Side-chain changes in a nanobody designed against Cas2

The target is the bacterial CRISPR-associated protein Cas2.

Target sequence: MASSKIVSYDLCAPGKDYKDLIDFIKSYSVWARVTESTWIIGTDETCVSLRDKLKQYTDSNDRLFVAALTEEAAWYNVKCDTDYLRNNL

Starting nanobody: QVQLVESGGGLVQAGGSLRLSCAASGSDSNFDFQGWYRQAPGKQRELVAAIVDGTSLLYADSVKGRFTISRDNAKNTVYLQMNSLKPGDTAVYYCNLKKEIGYAPLPYWGQGTQVTVSS

Predicted structure:
Amino acid sequence: MASSKIVSYDLCAPGKDYKDLIDFIKSYSVWARVTESTWIIGTDETCVSLRDKLKQYTDSNDRLFVAALTEEAAWYNVKCDTDYLRNNL
Amino acid sequence: QVQLVESGGGLVQAGGSLRLSCAASGSDSNFDFQGWYRQAPGKQRELVAAIVDGTSLLYADSVKGRFTISRDNAKNTVYLQMNSLKPGDTAVYYCNLKKEIGYAPLPYWGQGTQVTVSS
Repeated sequence: MASSKIVSYDLCAPGKDYKDLIDFIKSYSVWARVTESTWIIGTDETCVSLRDKLKQYTDSNDRLFVAALTEEAAWYNVKCDTDYLRNNL
Repeated sequence: QVQLVESGGGLVQAGGSLRLSCAASGSDSNFDFQGWYRQAPGKQRELVAAIVDGTSLLYADSVKGRFTISRDNAKNTVYLQMNSLKPGDTAVYYCNLKKEIGYAPLPYWGQGTQVTVSS
């Protein structure tokens, strides 16, 4: 059973198009964009494995955080559909 | 409701080729993700190839150089050309089309088509 991971990043390279990073995230069957820089991804991968794949689309000044979720969450004024978010924590 | 019709699977000898097709029924052809996944017995479903936002192509490392994903917008159809097939490519192949709604995916899945590669 896939579990959900939260991904947060700071993308610091001026002028760099991070489209490849976004496209890679969207290749997962389950994802939600919670804020401009925070996503939920459904995957069986470990946090380390997911982090390593995401890292390939970043440079040395970027920040990346990945953690597993345990269903309990709260939000306010998020970008994504909240029913979808609730169903995929 | 969008329905997907997959075709082109079957039995083929190693080194052979197949072309999978996935036609979307209905009037809506505006998909933000068009791709193929596969699942071998006892393994998890894995991405094979995808077109993201109609421009970016993604391929699994195991199929790069052998498989090509493409689309025909007029026919609302996505193709997977599979060349130089290996026994390890044996799996059920699933078409997946997604719309992005509310910053999240709304997926449509095909029923799957069997590809069997004999040695």

Every structure and outcome here comes from a prediction model, so the effects on binding are informed estimates rather than measurements.

The first mutant is p.Lys98Glu, in the nanobody's CDR3 (numbering runs sequentially along each chain). Lys98 hydrogen-bonds to the backbone of target Tyr28. The change is computed to be unfavorable, and the model cannot place the mutant with confidence. Lysine can donate a hydrogen bond to a backbone carbonyl, whereas glutamate would probably repel it. The starting design remains the current lead.

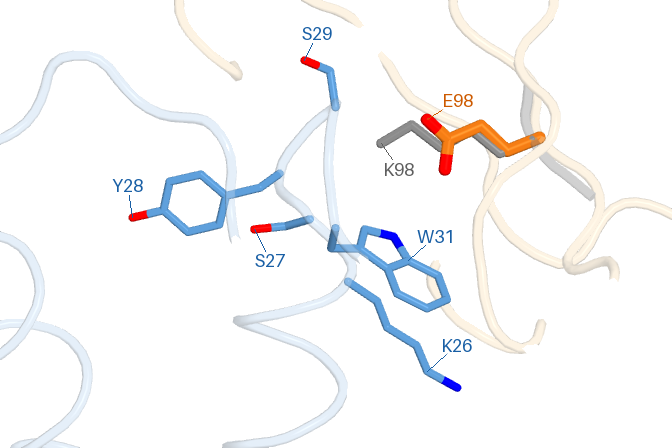
The p.Lys98Glu change near target Lys26, Tyr28 and Ser29, with the old side chain gray, the new one orange and target residues blue. Only one of the repeated predictions is pictured each time, with dashes for its possible hydrogen bonds; only those that persist from model to model count as bonds in the text.

The same lysine, with its bond to Tyr28, is replaced in p.Lys98Arg. This is expected to enhance affinity greatly, and the mutant becomes the current lead. Arg98 bonds to the backbones of both target Lys26 and Tyr28 and rests against Ser29, so its several donor groups likely suit this turn from helix into loop. Elsewhere, nanobody Val52 gains contact with target Ser27, while nanobody Phe33, Tyr37 and Gln44 each lose a contact.

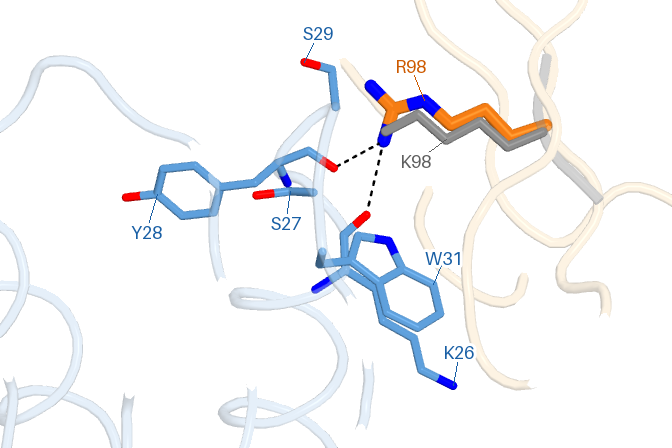
The p.Lys98Arg change beside target Lys26, Tyr28 and Ser29.

In CDR2, p.Thr55Glu replaces a threonine that hydrogen-bonds to target Lys19. By the model, this mutant is far less likely to bind, even though Glu55 forms a salt bridge with Lys19. Perhaps the added charge sits poorly near target Asp23 and the nanobody's own Asp53.

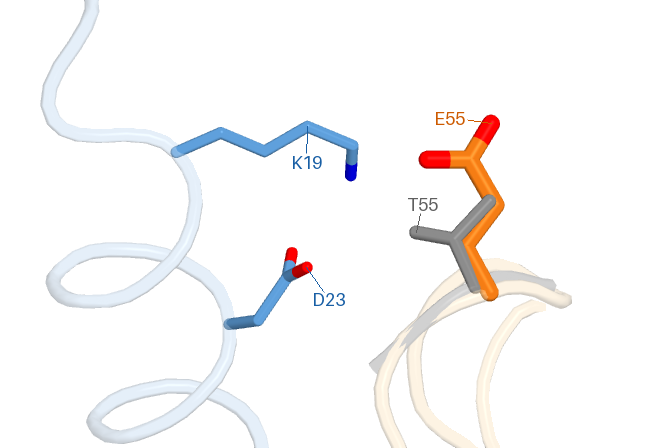
The p.Thr55Glu change with target Lys19 and Asp23.

Next door, Ser56 touches and hydrogen-bonds to target Asp23, and p.Ser56Arg makes it long and basic. A large reduction in affinity is expected. Arg56 lies against Asp20 and Asp23 and forms a salt bridge with Asp20. Nanobody Tyr37 regains its bond to the Ser27 backbone, but Val52 loses target Ser27 and Thr55 loses Lys19, which suggests that the bulky charged group unsettles its neighbors.

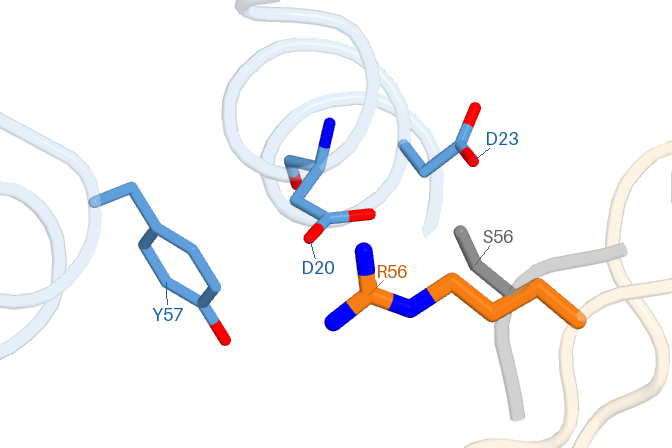
The p.Ser56Arg change with target Asp20, Asp23 and Tyr57.

Also in CDR2, p.Val52Thr alters a valine that sits against target Asp23 and Ser27. The result is computed to be strongly unfavorable, with no reliable placement of the nanobody. Threonine has nearly the shape of valine, so the likely trouble is a hydroxyl where the helix surface prefers a methyl group.

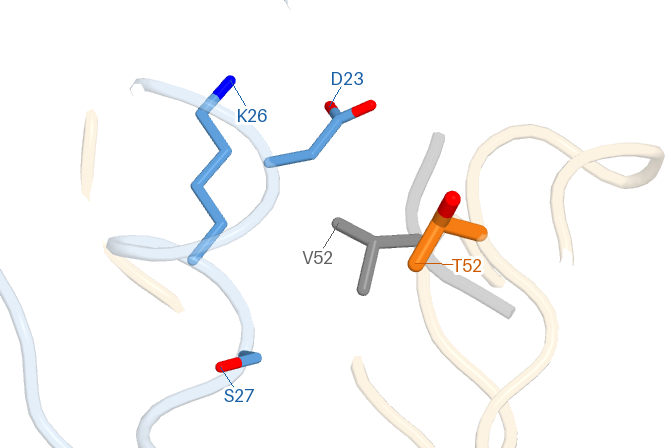
The p.Val52Thr change facing target Asp23, Lys26 and Ser27.

The mutant p.Tyr103Val shortens a CDR3 residue with several roles. Tyr103 pairs backbone to backbone with target Arg33, lies against Arg33, Lys79 and Cys80, and hydrogen-bonds to Lys79. Binding becomes much less likely in the model, which settles on no clear arrangement. Valine is presumably too short to span the strand and loop that the ring connects.

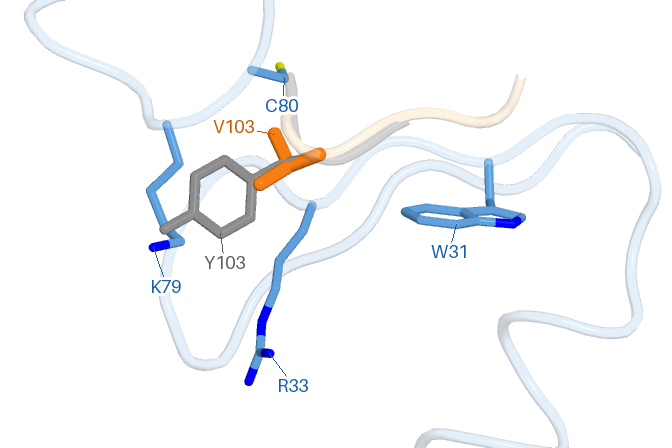
The p.Tyr103Val change among target Trp31, Arg33, Lys79 and Cys80.

With p.Tyr103Leu, that tyrosine between target Arg33, Lys79 and Cys80 gives way to a longer aliphatic residue than valine. This too is expected to reduce affinity sharply. Leu103 keeps the backbone pairing and touches Lys79 and Cys80, but loses the packing against Arg33 and the hydrogen bond to Lys79. The site appears to need the ring, its hydroxyl or both.

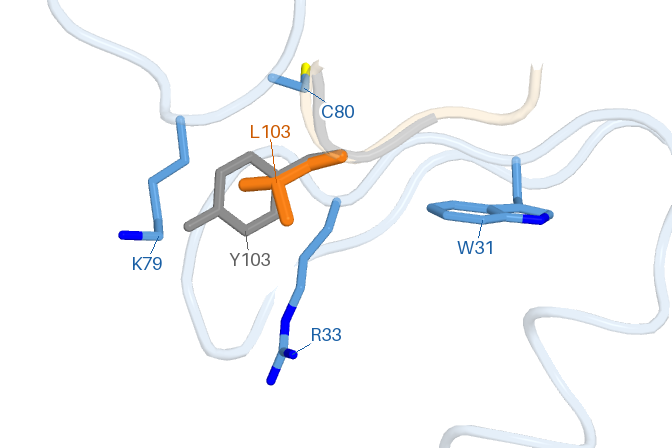
The p.Tyr103Leu change among target Trp31, Arg33, Lys79 and Cys80.

Back in CDR2, p.Ser56His puts an imidazole in place of the serine bonded to target Asp23. The computed effect is unfavorable. His56 keeps a hydrogen bond to Asp23 and also touches Asp20, yet the Val52 contact with Ser27 and the Thr55 bond to Lys19 disappear, as they do with arginine. A bulky polar end may again be shifting the loop.

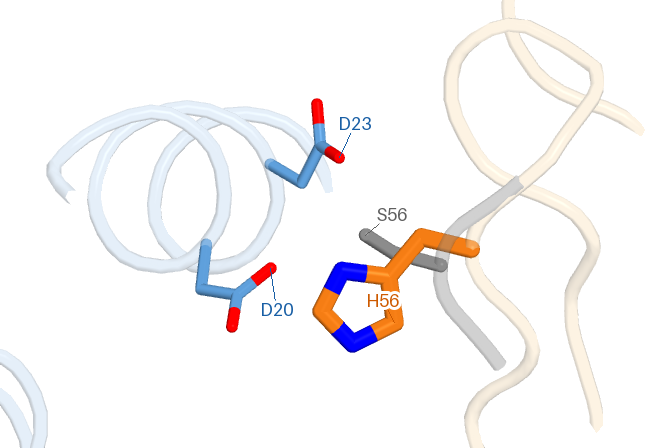
The p.Ser56His change next to target Asp20 and Asp23.

In CDR3, p.Glu100Trp replaces a glutamate that forms a salt bridge with target Lys26 and leans on Trp31. The model rates this mutant less likely to bind. Trp100 touches both residues but cannot pair with the lysine's charge, and nanobody Asp53 switches its salt bridge from Lys19 to Lys26. The ring's packing apparently does not repay the lost charge pair.

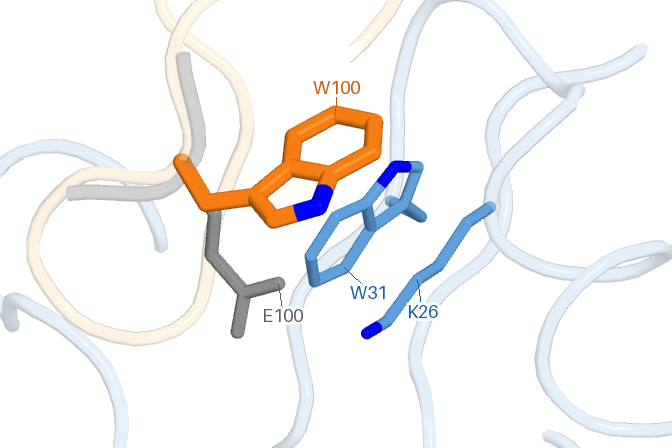
The p.Glu100Trp change with target Lys26 and Trp31.

Further along CDR3, Pro105 nestles against target Trp31 and Tyr84, and p.Pro105Trp gives it a large aromatic side chain. Affinity is expected to fall steeply, and no trustworthy complex emerges. Tryptophan may be too big for the space, and it also removes proline's restraint on the loop backbone.

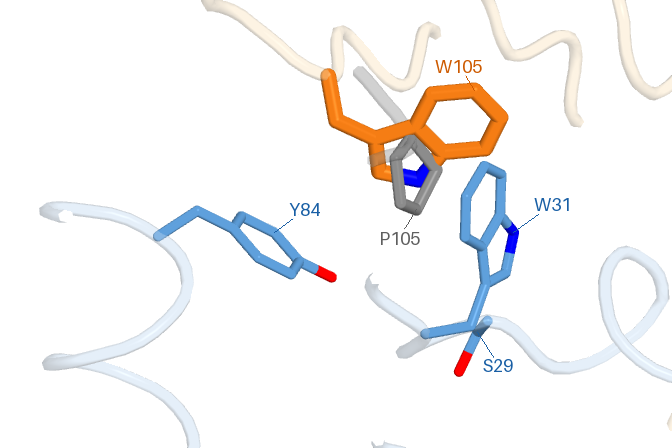
The p.Pro105Trp mutant laid onto the earlier design's pose, with target Ser29, Trp31 and Tyr84.

The adjacent change p.Ala104Val enlarges an alanine that, in the current lead, touches only target Tyr84. It is computed to be favorable and is carried forward alongside Arg98. Val104 contacts Ala32 and Asp81 as well as Tyr84, so its two extra methyl groups probably fill a small hollow.

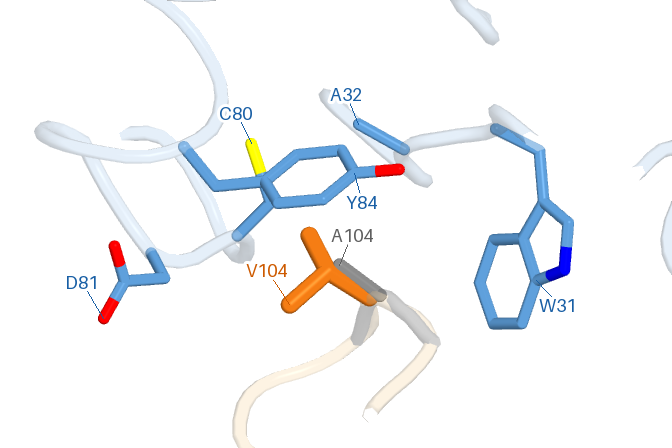
The p.Ala104Val change with target Ala32, Asp81 and Tyr84.

The mutant p.Val104Phe then enlarges this new valine between target Ala32, Asp81 and Tyr84. It is much less likely to bind, by the model. Phe104 touches the same three residues, but nanobody Gly102 loses its backbone hydrogen bond with Asp81, while framework Tyr37 and Gln44 regain bonds to target Ser27 and Asp44. The ring seems to overfill the hollow and displace CDR3.

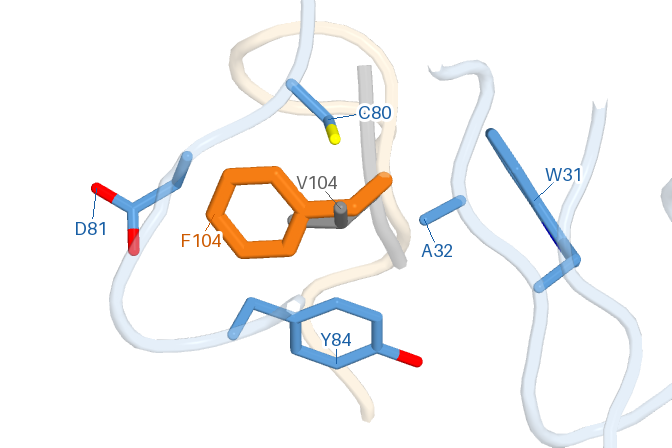
The p.Val104Phe change with target Ala32, Asp81 and Tyr84.

In p.Pro105Tyr, a single aromatic ring replaces the proline against target Trp31 and Tyr84. The outcome is computed to be very unfavorable, and the nanobody's position is left uncertain. As with tryptophan, either added bulk or a looser backbone could be responsible.

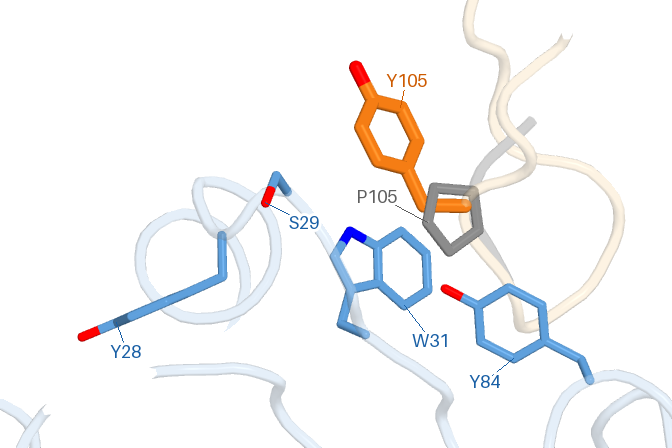
The p.Pro105Tyr change near target Ser29, Trp31 and Tyr84.

With p.Ser56Met, the serine bonded to target Asp23 becomes a flexible, nonpolar residue. The model expects enhanced affinity, and this mutant takes over as the current lead, keeping Arg98 and Val104. Met56 gives up the hydrogen bond but lies along Asp20 and Asp23 and reaches Phe24 and Tyr57, with no contacts lost elsewhere. Its slim chain probably finds an aromatic patch beyond the acids that arginine and histidine do not engage.

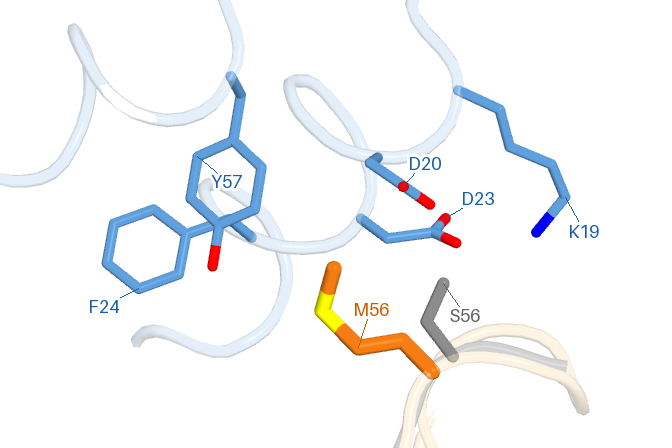
The p.Ser56Met change with target Asp20, Asp23, Phe24 and Tyr57.

The change p.Arg98Asp replaces the arginine that bonds to the backbones of target Lys26 and Tyr28 and touches Ser29. A severe loss of affinity is predicted, without a dependable model of the complex. As with glutamate, an acid presumably has nothing to donate to the backbone carbonyls here.

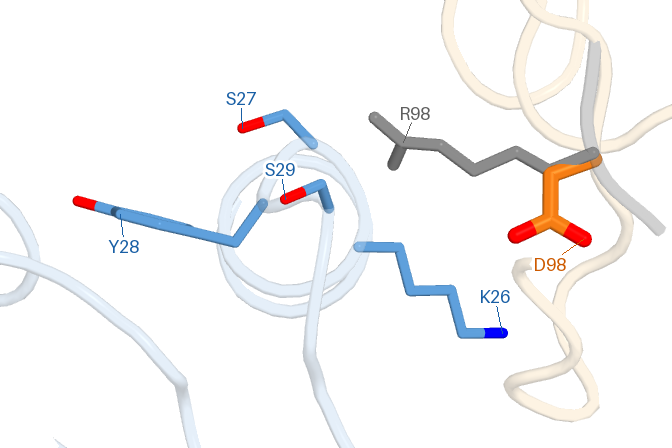
The p.Arg98Asp mutant laid onto the earlier design's pose, with target Lys26, Tyr28 and Ser29.

In the current lead, Thr55 hydrogen-bonds to both target Lys19 and Asp23, and p.Thr55Ser removes its methyl group. The change is computed to be about neutral and is not kept. Ser55 retains only the bond to Lys19, which suggests that a small, uncharged hydroxyl residue is enough.

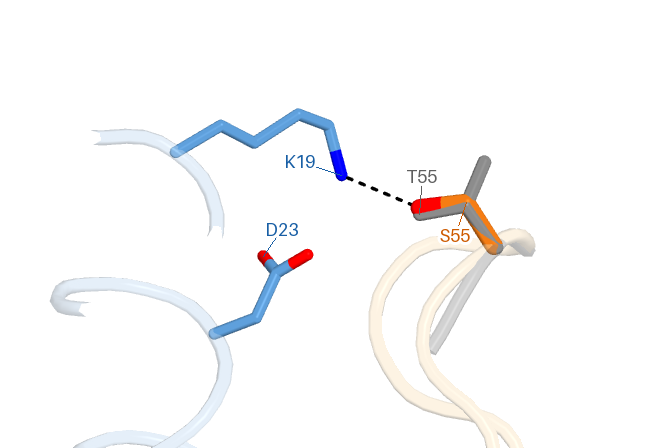
The p.Thr55Ser change with target Lys19 and Asp23.

The mutant p.Pro105Lys puts a flexible, charged chain where proline meets target Trp31 and Tyr84. The model finds it far less likely to bind and gives it no definite position. All three replacements are longer and less constrained than proline, so its compact, rigid ring is probably what this site needs.

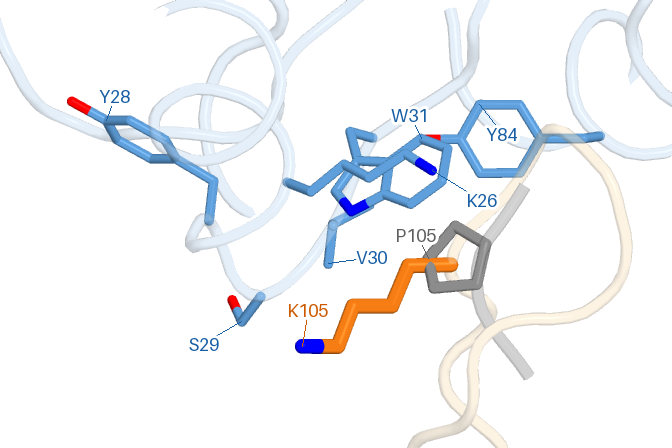
The p.Pro105Lys change near target Ser29, Trp31 and Tyr84.

Also in CDR3, p.Gly102Leu adds a side chain to a glycine whose backbone hydrogen-bonds to that of target Asp81. Expected affinity is essentially unchanged, so the lead keeps glycine. Leu102 preserves the bond and also touches Asp81. The backbone probably does the useful work at this position.

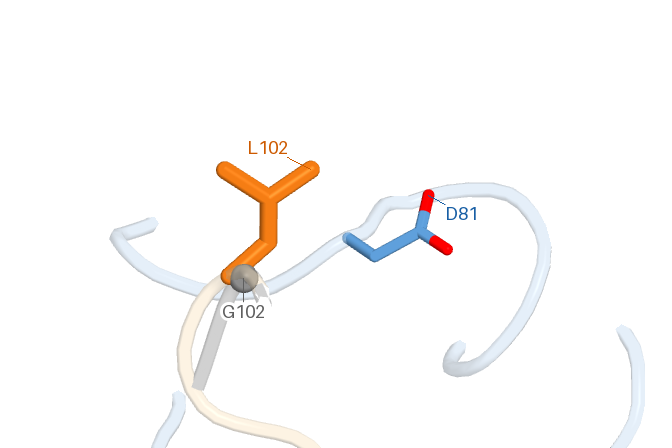
The p.Gly102Leu change beside target Asp81.

The best design overall is p.Ser56Met/p.Lys98Arg/p.Ala104Val. Its interface is modelled with confidence, and it is predicted to be far more likely to bind than the starting nanobody.

Final nanobody: QVQLVESGGGLVQAGGSLRLSCAASGSDSNFDFQGWYRQAPGKQRELVAAIVDGTMLLYADSVKGRFTISRDNAKNTVYLQMNSLKPGDTAVYYCNLRKEIGYVPLPYWGQGTQVTVSS

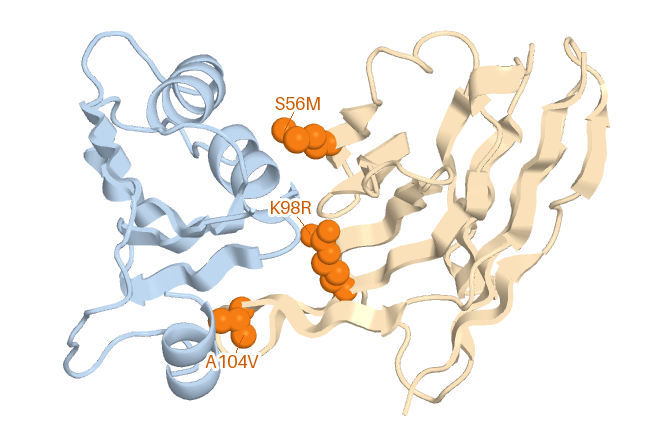
The whole final complex, with the target pale blue, the nanobody pale orange and the side chains that differ from the start as orange spheres.

Against Cas2, the predictions favor an interface carried by CDR3 and CDR2. In CDR3, they favor arginine at 98 for the target backbone at Lys26 and Tyr28, glutamate at 100 for Lys26, and tyrosine at 103 across Arg33, Lys79 and Cys80. Position 104 does best with valine against target Ala32, Asp81 and Tyr84, and 105 with proline against Trp31 and Tyr84, while 102 accepts glycine or leucine. Along the target helix, CDR2 does best with nonpolar valine at 52, a small hydroxyl residue at 55 for Lys19, and methionine at 56 reaching Phe24 and Tyr57.

The predictions argue against acids at nanobody positions 55 and 98, a hydroxyl at 52, bulky polar groups at 56, aliphatic residues at 103, large rings at 100 and 104, and long side chains at 105. A new salt bridge does not ensure a computed gain, as Glu55 and Arg56 show, so judge each change by its fit and by what happens to the neighboring contacts.